# Minibinder mutants against the leucine-responsive regulatory protein

The target was the leucine-responsive regulatory protein from Alphaproteobacteria.

Target sequence: MLDNYEKLILKELQREGRASTQALSDAVGLSASPCWRRVKRLEEEGYITRYAAIVDGNRLGLRALAHIQISLVDYDAATIAKFQTFIDTNEQVLECSSITGDFDYILKVAATDPESLEQFIMQSLFRLKVVKTTATTFILRQLKVSGALPVDI

Starting binder: SNAAVQATKQKLKEAAEQAVADGKTTWDEFGDMLDAVVDEYLKNHDPSSPEAQRLFEIADAIEVAYEEYLKNGGSDGDKFLDKAEAAVQ

Computed backbone of the complex, before any changes:
């Protein structure tokens, strides 16, 4: 139930989360007071959940990215709980999704280099003893990385 | 300036009093009234200033209180006006 101004606000804030009320109001064609109130409403209604910085992984020395498809040894509650705790606490795991097909989950994992990524697989992931098989696909280049969701679809 | 902030606070309070006295002001219309008051202050002041941020918060608090007043059938104007007074401090 977003109005057109709220959609424009979401578009702009997804590009520039630190935009001032003045800059935002200018970009969307509202005066400052109604713009401020719409942003507050979007936050209170949960359309905007949080603000966070986007960081350049190459500047941090994280030069290896991969997707890792995983099959678990079984689906017992204890197995799932161990896996869930691991993905929740391991900082190298950037994403985890349940997927269809021959594997149960897909991870996105960051490491400093390919050797370090292999160490993650052998020394962190397999040592949990909940993983049956993996299939690793190294990411060579990220051609598009968008944090912005389309609000007009 | 402090004088402009206090004048704006007084106008926000007066808008609340007018809405109760009128008896016909909708929630959307009241929001527009409060926006007009704050936007008038902003003609000569930076919207990013701490003073402007406080005025936004005050107007929002008054608007929320007006919503409660309308949901109660518009029968407790004194309680609403007390909340508006408290918001402007």
């Amino acid at each position: 139930m977003l109005d057109n101004y709220e959609k424009l606000i979401l578009k702009e804030l997804q590009r520039e989360g630190r935009a001032s009320t003045q800059a935002l109001s200018d970009a969307v064609g509202l005066s400052a007071s109604p713009c401020w109130r719409r942003v507050k409403r979007l936050e209170e209604e949960g359309y905007i959940t949080r603000y966070a910085a986007i960081v350049d992984g190459n500047r941090l020395g994280l030069r290896a990215l991969a997707h890792i498809q995983i099959s678990l040894v079984d689906y017992d509650a204890a197995t799932i709980a161990k896996f869930q705790t691991f993905i929740d606490t391991n900082e190298q795991v950037l994403e985890c999704s349940s997927i269809t097909g021959d594997f149960d989950y897909i991870l996105k994992v960051a490491a400093t280099d390919p050797e370090s990524l292999e160490q993650f697989i052998m020394q962190s992931l397999f040592r949990l003893k909940v993983v049956k098989t993996t299939a690793t696909t190294f990411i060579l280049r990220q051609l598009k990385v968008s944090g912005a969701l389309p609000v007009d679809i | 300036s402090n004088a402009a902030v206090q004048a704006t606070k007084q106008k926000l309070k007066e808008a609340a009093e007018q809405a109760v006295a009128d008896g016909k002001t909708t929630w959307d219309e009241f929001g527009d009234m409060l926006d007009a008051v704050v936007d008038e202050y902003l003609k000569n002041h930076d919207p990013s200033s701490p003073e402007a941020q406080r005025l936004f918060e005050i107007a929002d608090a008054i608007e929320v209180a007006y919503e409660e007043y309308l949901k109660n059938g518009g029968s407790d104007g004194d309680k609403f006006l007390d909340k508006a007074e408290a918001a402007v401090q």

Nothing here was measured; every structure and outcome is a computed prediction.

## 1. D35→L

Binder D35, on helix 2, hydrogen-bonded to target S33, rested against S33 and P34, and formed a salt bridge with R37. Our model estimated that D35→L greatly diminished binding. No reliable bound arrangement emerged, probably because leucine could supply neither the hydrogen bond nor the charge. The starting binder remained the template, the best design so far and the basis for the next mutant.

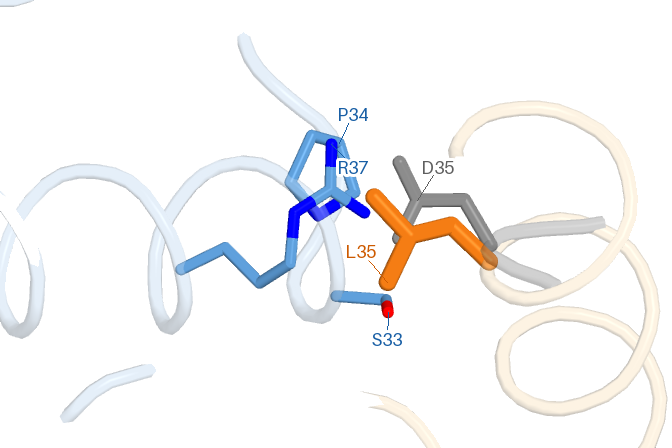
D35→L overlaid on the template's pose, with the old side chain gray, the new one orange, and target S33, P34 and R37 blue. Each close-up shows one of several predicted models, with close polar atoms joined by dashes; the text counts only contacts that most of the models share.

## 2. D35→T, D60→P, E63→D

Besides D35, this mutant changed two acids on helix 3. D60 lay against target W36 and K40, pairing with K40 near the like-charged E44, while E63 paired with target R37. The predicted call was much reduced binding. The model could not place the mutant with confidence. Proline may have distorted the helix, and the other mutations may have loosened the hold on R37, but their effects were inseparable.

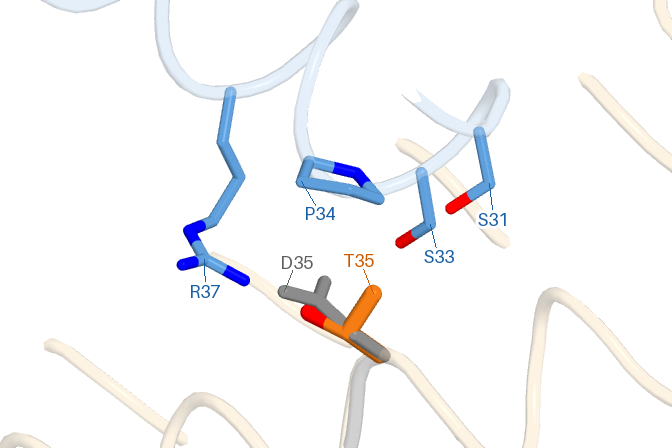
D35→T overlaid on the template's pose, with target S31, S33, P34 and R37.

## 3. D39→R

Binder D39, on helix 2, hydrogen-bonded to target S31 and the backbone of S33. Per the model, binding after D39→R moved downward from the template's level. The mutant's placement was uncertain. A long, positive hydrogen-bond donor was presumably a poor substitute for a compact acceptor.

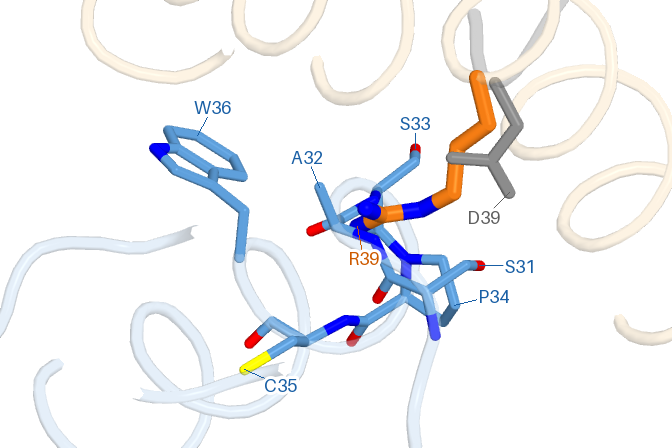
D39→R overlaid on the template's pose, with target S31 through W36.

## 4. L42→F

Binder L42, on helix 2, only grazed target A32 and S33. Carrying L42→F, the binder was predicted to bind worse than the template. No dependable complex resulted. Such light contact explained little, though the ring may have fitted poorly into the space leucine occupied.

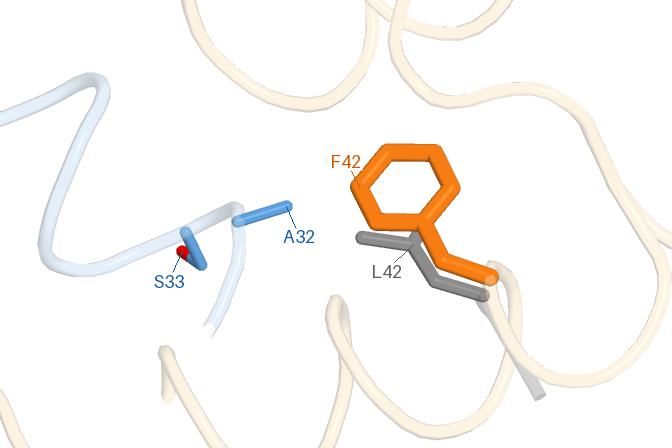
L42→F beside target A32 and S33.

## 5. D35→S, P47→W, F56→I

Binder D35 engaged target S33, P34 and R37; loop residue P47 touched target Q22 and A32; and F56, on helix 3, covered target A32, S33 and W36. Together, the mutations were computed to be highly unfavorable for binding. The model settled on no clear pose. Lost charge, a bulkier loop and a missing aromatic ring could each have contributed.

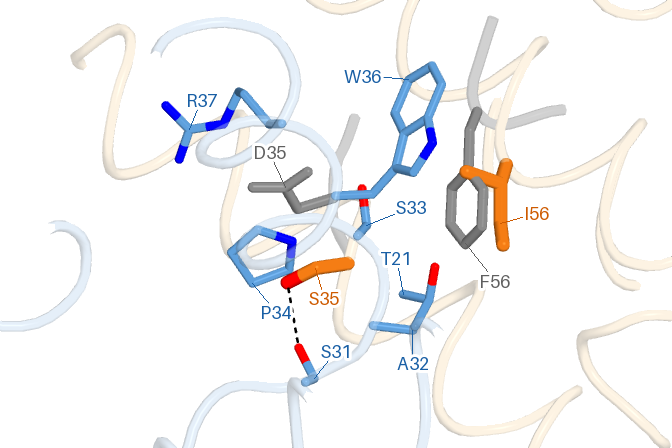
D35→S and F56→I, with target residues including A32, S33, P34, W36 and R37.

## 6. S48→E

Binder S48, in the loop between helices 2 and 3, had no lasting contact with the target. Our model estimated that S48→E greatly boosted binding. The glutamate lay against target S20 and T21 and hydrogen-bonded to the backbone of T21 and Q22. Its extra length probably brought a carboxylate to backbone NH groups that serine could not reach. This mutant became the template.

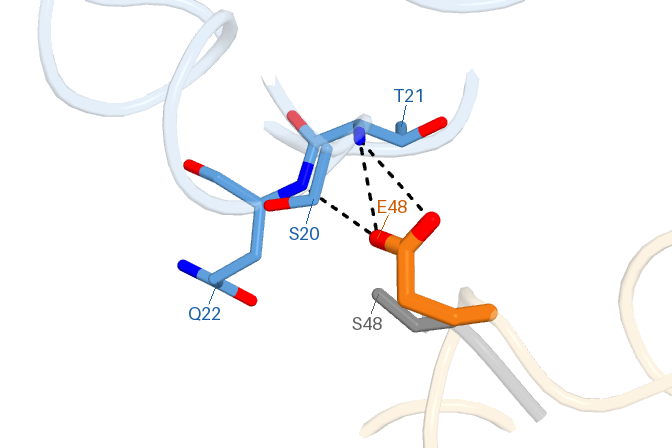
S48→E beside target S20, T21 and Q22.

## 7. V38→L

Binder V38, on helix 2, sat against target S33. The predicted call for V38→L was sharply reduced binding. Leucine still touched S33, and binder P47 picked up contact with target A32, so the contacts did not explain the loss. One possibility was that the larger side chain hindered the close approach of helix 2.

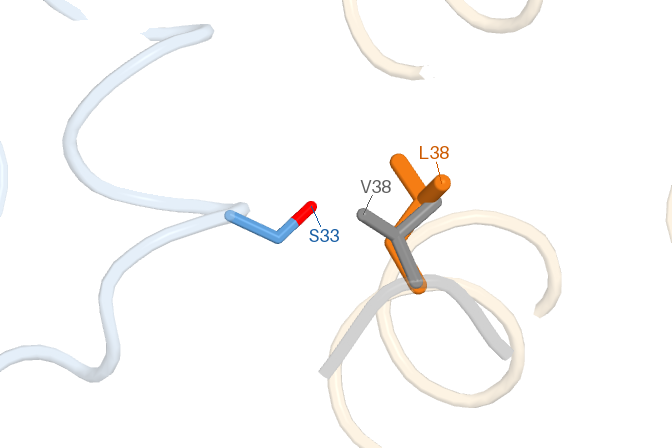
V38→L beside target S33.

## 8. D60→T

Binder D60 touched target W36 and formed a salt bridge with K40, close to the negative E44. Per the model, binding after D60→T fell below the template's. Threonine only brushed target W36 and R37. It apparently gave up aspartate's interactions without offering useful replacements, outweighing any relief from charge repulsion.

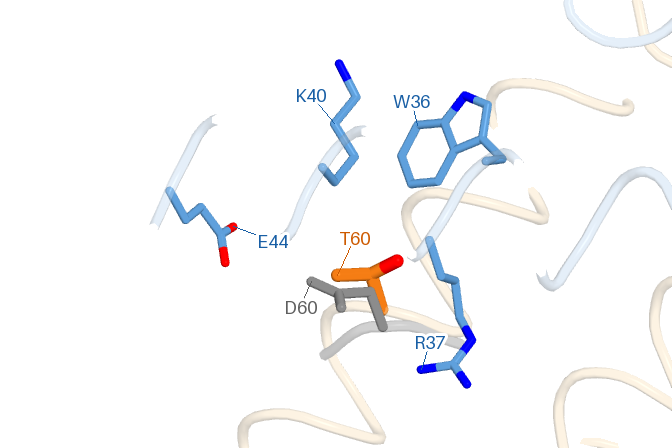
D60→T with target W36, R37, K40 and E44.

## 9. E48→H

Binder E48 rested on target S20 and T21 and hydrogen-bonded to the backbone of T21 and Q22. Carrying E48→H, the binder was expected to bind far worse than the template. Its position on the target became uncertain. A largely neutral histidine ring probably could not match the reach and geometry of glutamate's carboxylate.

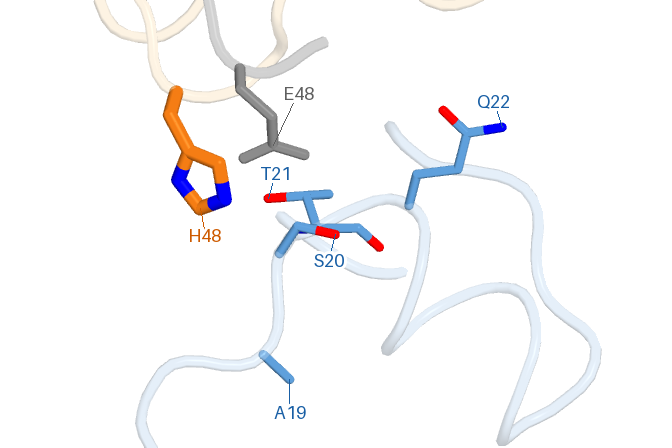
E48→H with target A19, S20, T21 and Q22.

## 10. E57→I

Binder E57, on helix 3, leaned on target W36 and formed a salt bridge with K40. E57→I was predicted to be roughly neutral for binding. Isoleucine kept the W36 contact and lost the salt bridge, suggesting that this charge pair added little or that nonpolar contact compensated. The template retained E57.

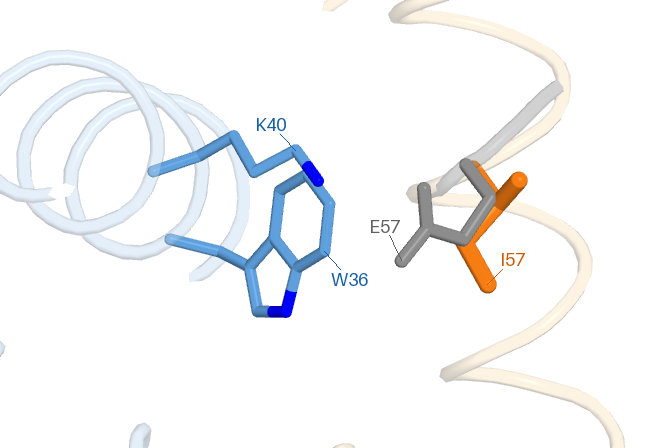
E57→I beside target W36 and K40.

## 11. F56→N

The ring of binder F56 lay across target A32, S33 and W36. Our model estimated that F56→N severely diminished binding. No convincing docked structure remained. Small, polar asparagine was probably unable to cover the hydrophobic surface offered by the target's alanine and tryptophan.

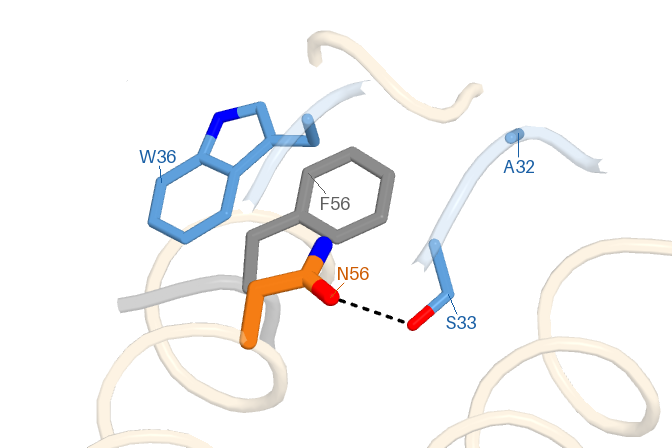
F56→N with target A32, S33 and W36.

## 12. D35→L

This mutation recurred on the template containing E48, where D35 touched target S33, P34 and R37 and retained its hydrogen bond and salt bridge. The predicted call was greatly reduced binding, again without a trustworthy pose. The added loop contacts apparently could not make up for losing this aspartate.

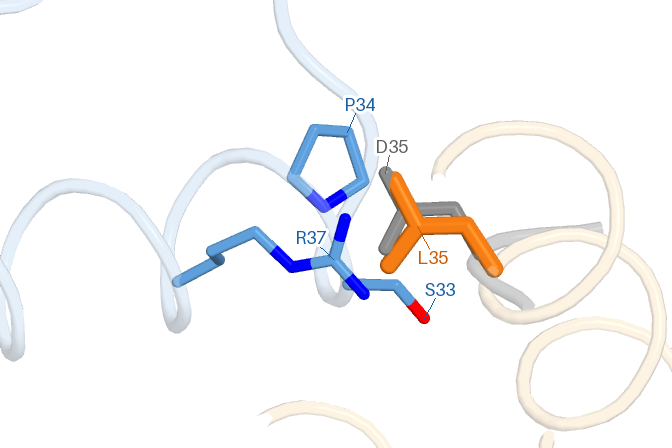
D35→L with target S33, P34 and R37.

## 13. L42→K

Binder L42 still made only glancing contact with target A32 and S33. Per the model, binding after L42→K dropped steeply from the template's level, and no bound position was well defined. Since phenylalanine had also fared poorly, leucine's shape and nonpolar character may both have mattered, perhaps for the binder's own packing. The target contacts alone gave no explanation.

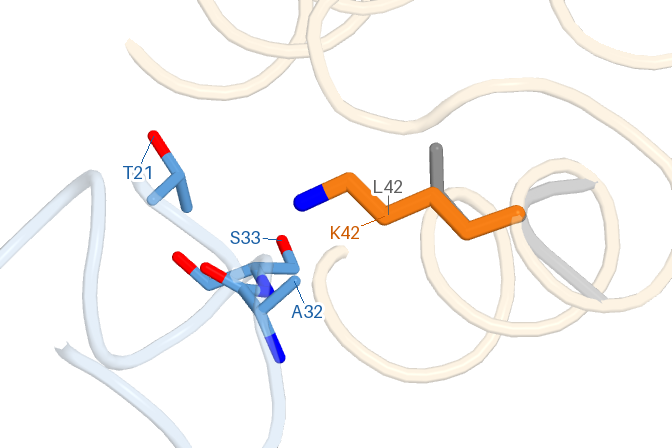
L42→K overlaid on the template's pose, with target T21, A32 and S33.

## 14. E63→Y

Binder E63 lay against target R37 and formed a salt bridge with it. Carrying E63→Y, the binder was predicted to bind better than the template. Tyrosine stayed against R37 without the charge pairing. Aromatic rings can associate favorably with arginine's flat, positive end group, which may have repaid that loss while binder D35 still supplied a countercharge. Y63 joined E48 in the template.

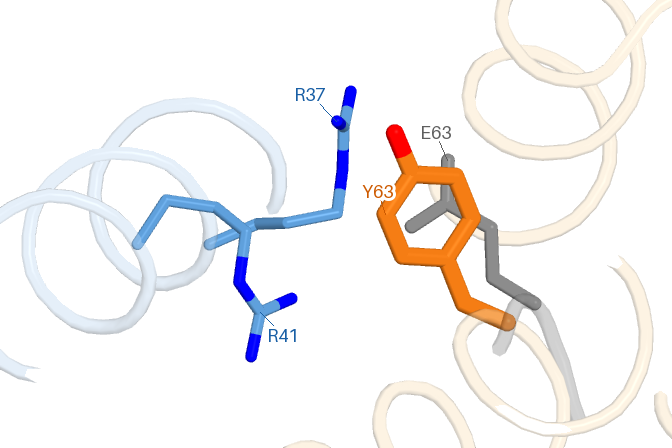
E63→Y beside target R37 and R41.

## 15. D35→L, E48→S, F56→I

Binder D35 engaged target S33, P34 and R37, E48 held the target's S20 to Q22 stretch, and F56 covered target A32, S33 and W36. The combination was modelled as strongly unfavorable for binding, and it yielded no credible complex. D35→L alone had been costly, and E48→S undid an earlier gain, so both probably contributed. The effect of F56→I was never isolated.

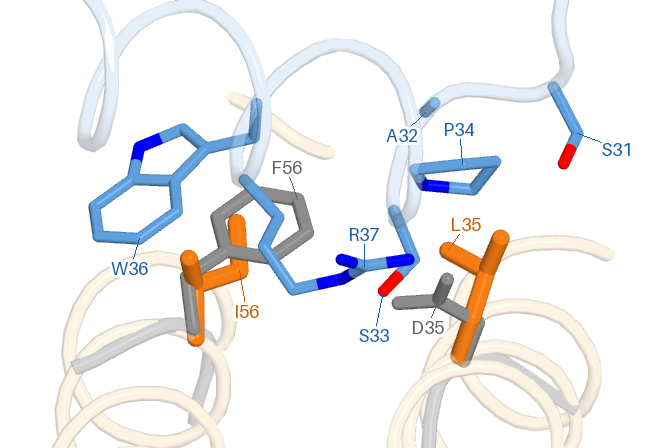
D35→L and F56→I overlaid on the template's pose, with target S31 through P34, W36 and R37.

## 16. R54→E, D60→F, V64→L

All three positions lay on the binder's helix 3. R54 and V64 had no persistent target contact, and D60 now touched only target W36. Our model estimated that these mutations together boosted binding.

F60 spread across target W36, R37, K40, R41 and E44, while binder E54 and L64 made no regular contact with the target. Elsewhere, binder W27 came against target R41, binder D32 formed a salt bridge with target R37, and binder Y63 hydrogen-bonded to R41. The broad coverage by F60 offered a plausible explanation, but no mutant separated it from indirect effects of the other mutations. All three were kept.

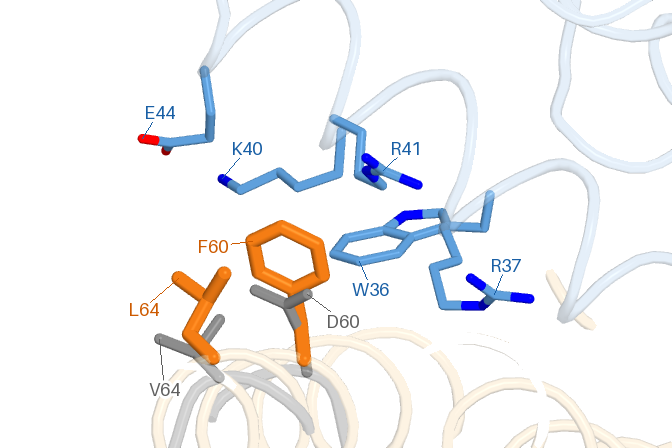
D60→F and V64→L, with target W36, R37, K40, R41 and E44.

## The final design and what the predictions favored

Mutant 16 was the best overall. It carried S48→E, R54→E, D60→F, E63→Y and V64→L, had a confidently modelled interface, and was predicted to bind far better than the starting binder.

Final binder: SNAAVQATKQKLKEAAEQAVADGKTTWDEFGDMLDAVVDEYLKNHDPESPEAQELFEIAFAIYLAYEEYLKNGGSDGDKFLDKAEAAVQ

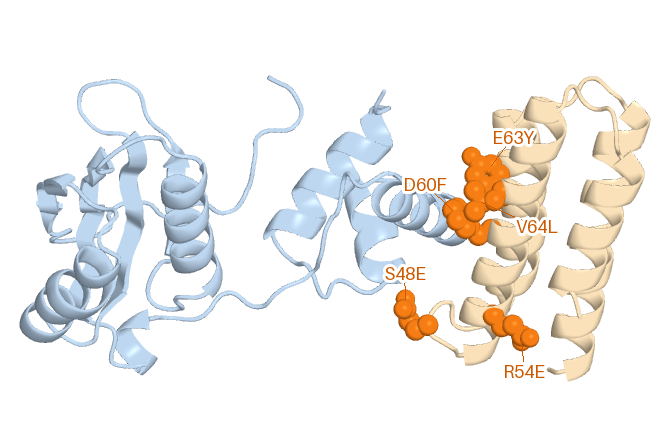
The final complex, with the target pale blue, the binder pale orange, and side chains that differ from the start as orange spheres.

On the binder's helix 2, the predictions favored compact side chains around target S33: aspartate at 35 for hydrogen bonding and pairing with target R37, aspartate at 39 for target S31 and the S33 backbone, and valine at 38. Leucine was preferred at 42 despite its slight contact. In the following loop, they favored glutamate at 48, long enough to reach the backbone of target T21 and Q22.

On helix 3, they favored aromatic rings: F56 over target A32, S33 and W36, and Y63 against target R37 and R41. Binder F60 fitted this pattern, although its support came only from a combined mutant. Salt bridges from binder positions 57 and 63 appeared replaceable when the new side chain maintained contact.

The predictions argued against replacing the acids at binder positions 35, 39 and 48, enlarging 38, putting a ring or positive charge at 42, or using a small, uncharged polar residue at 56 or 60.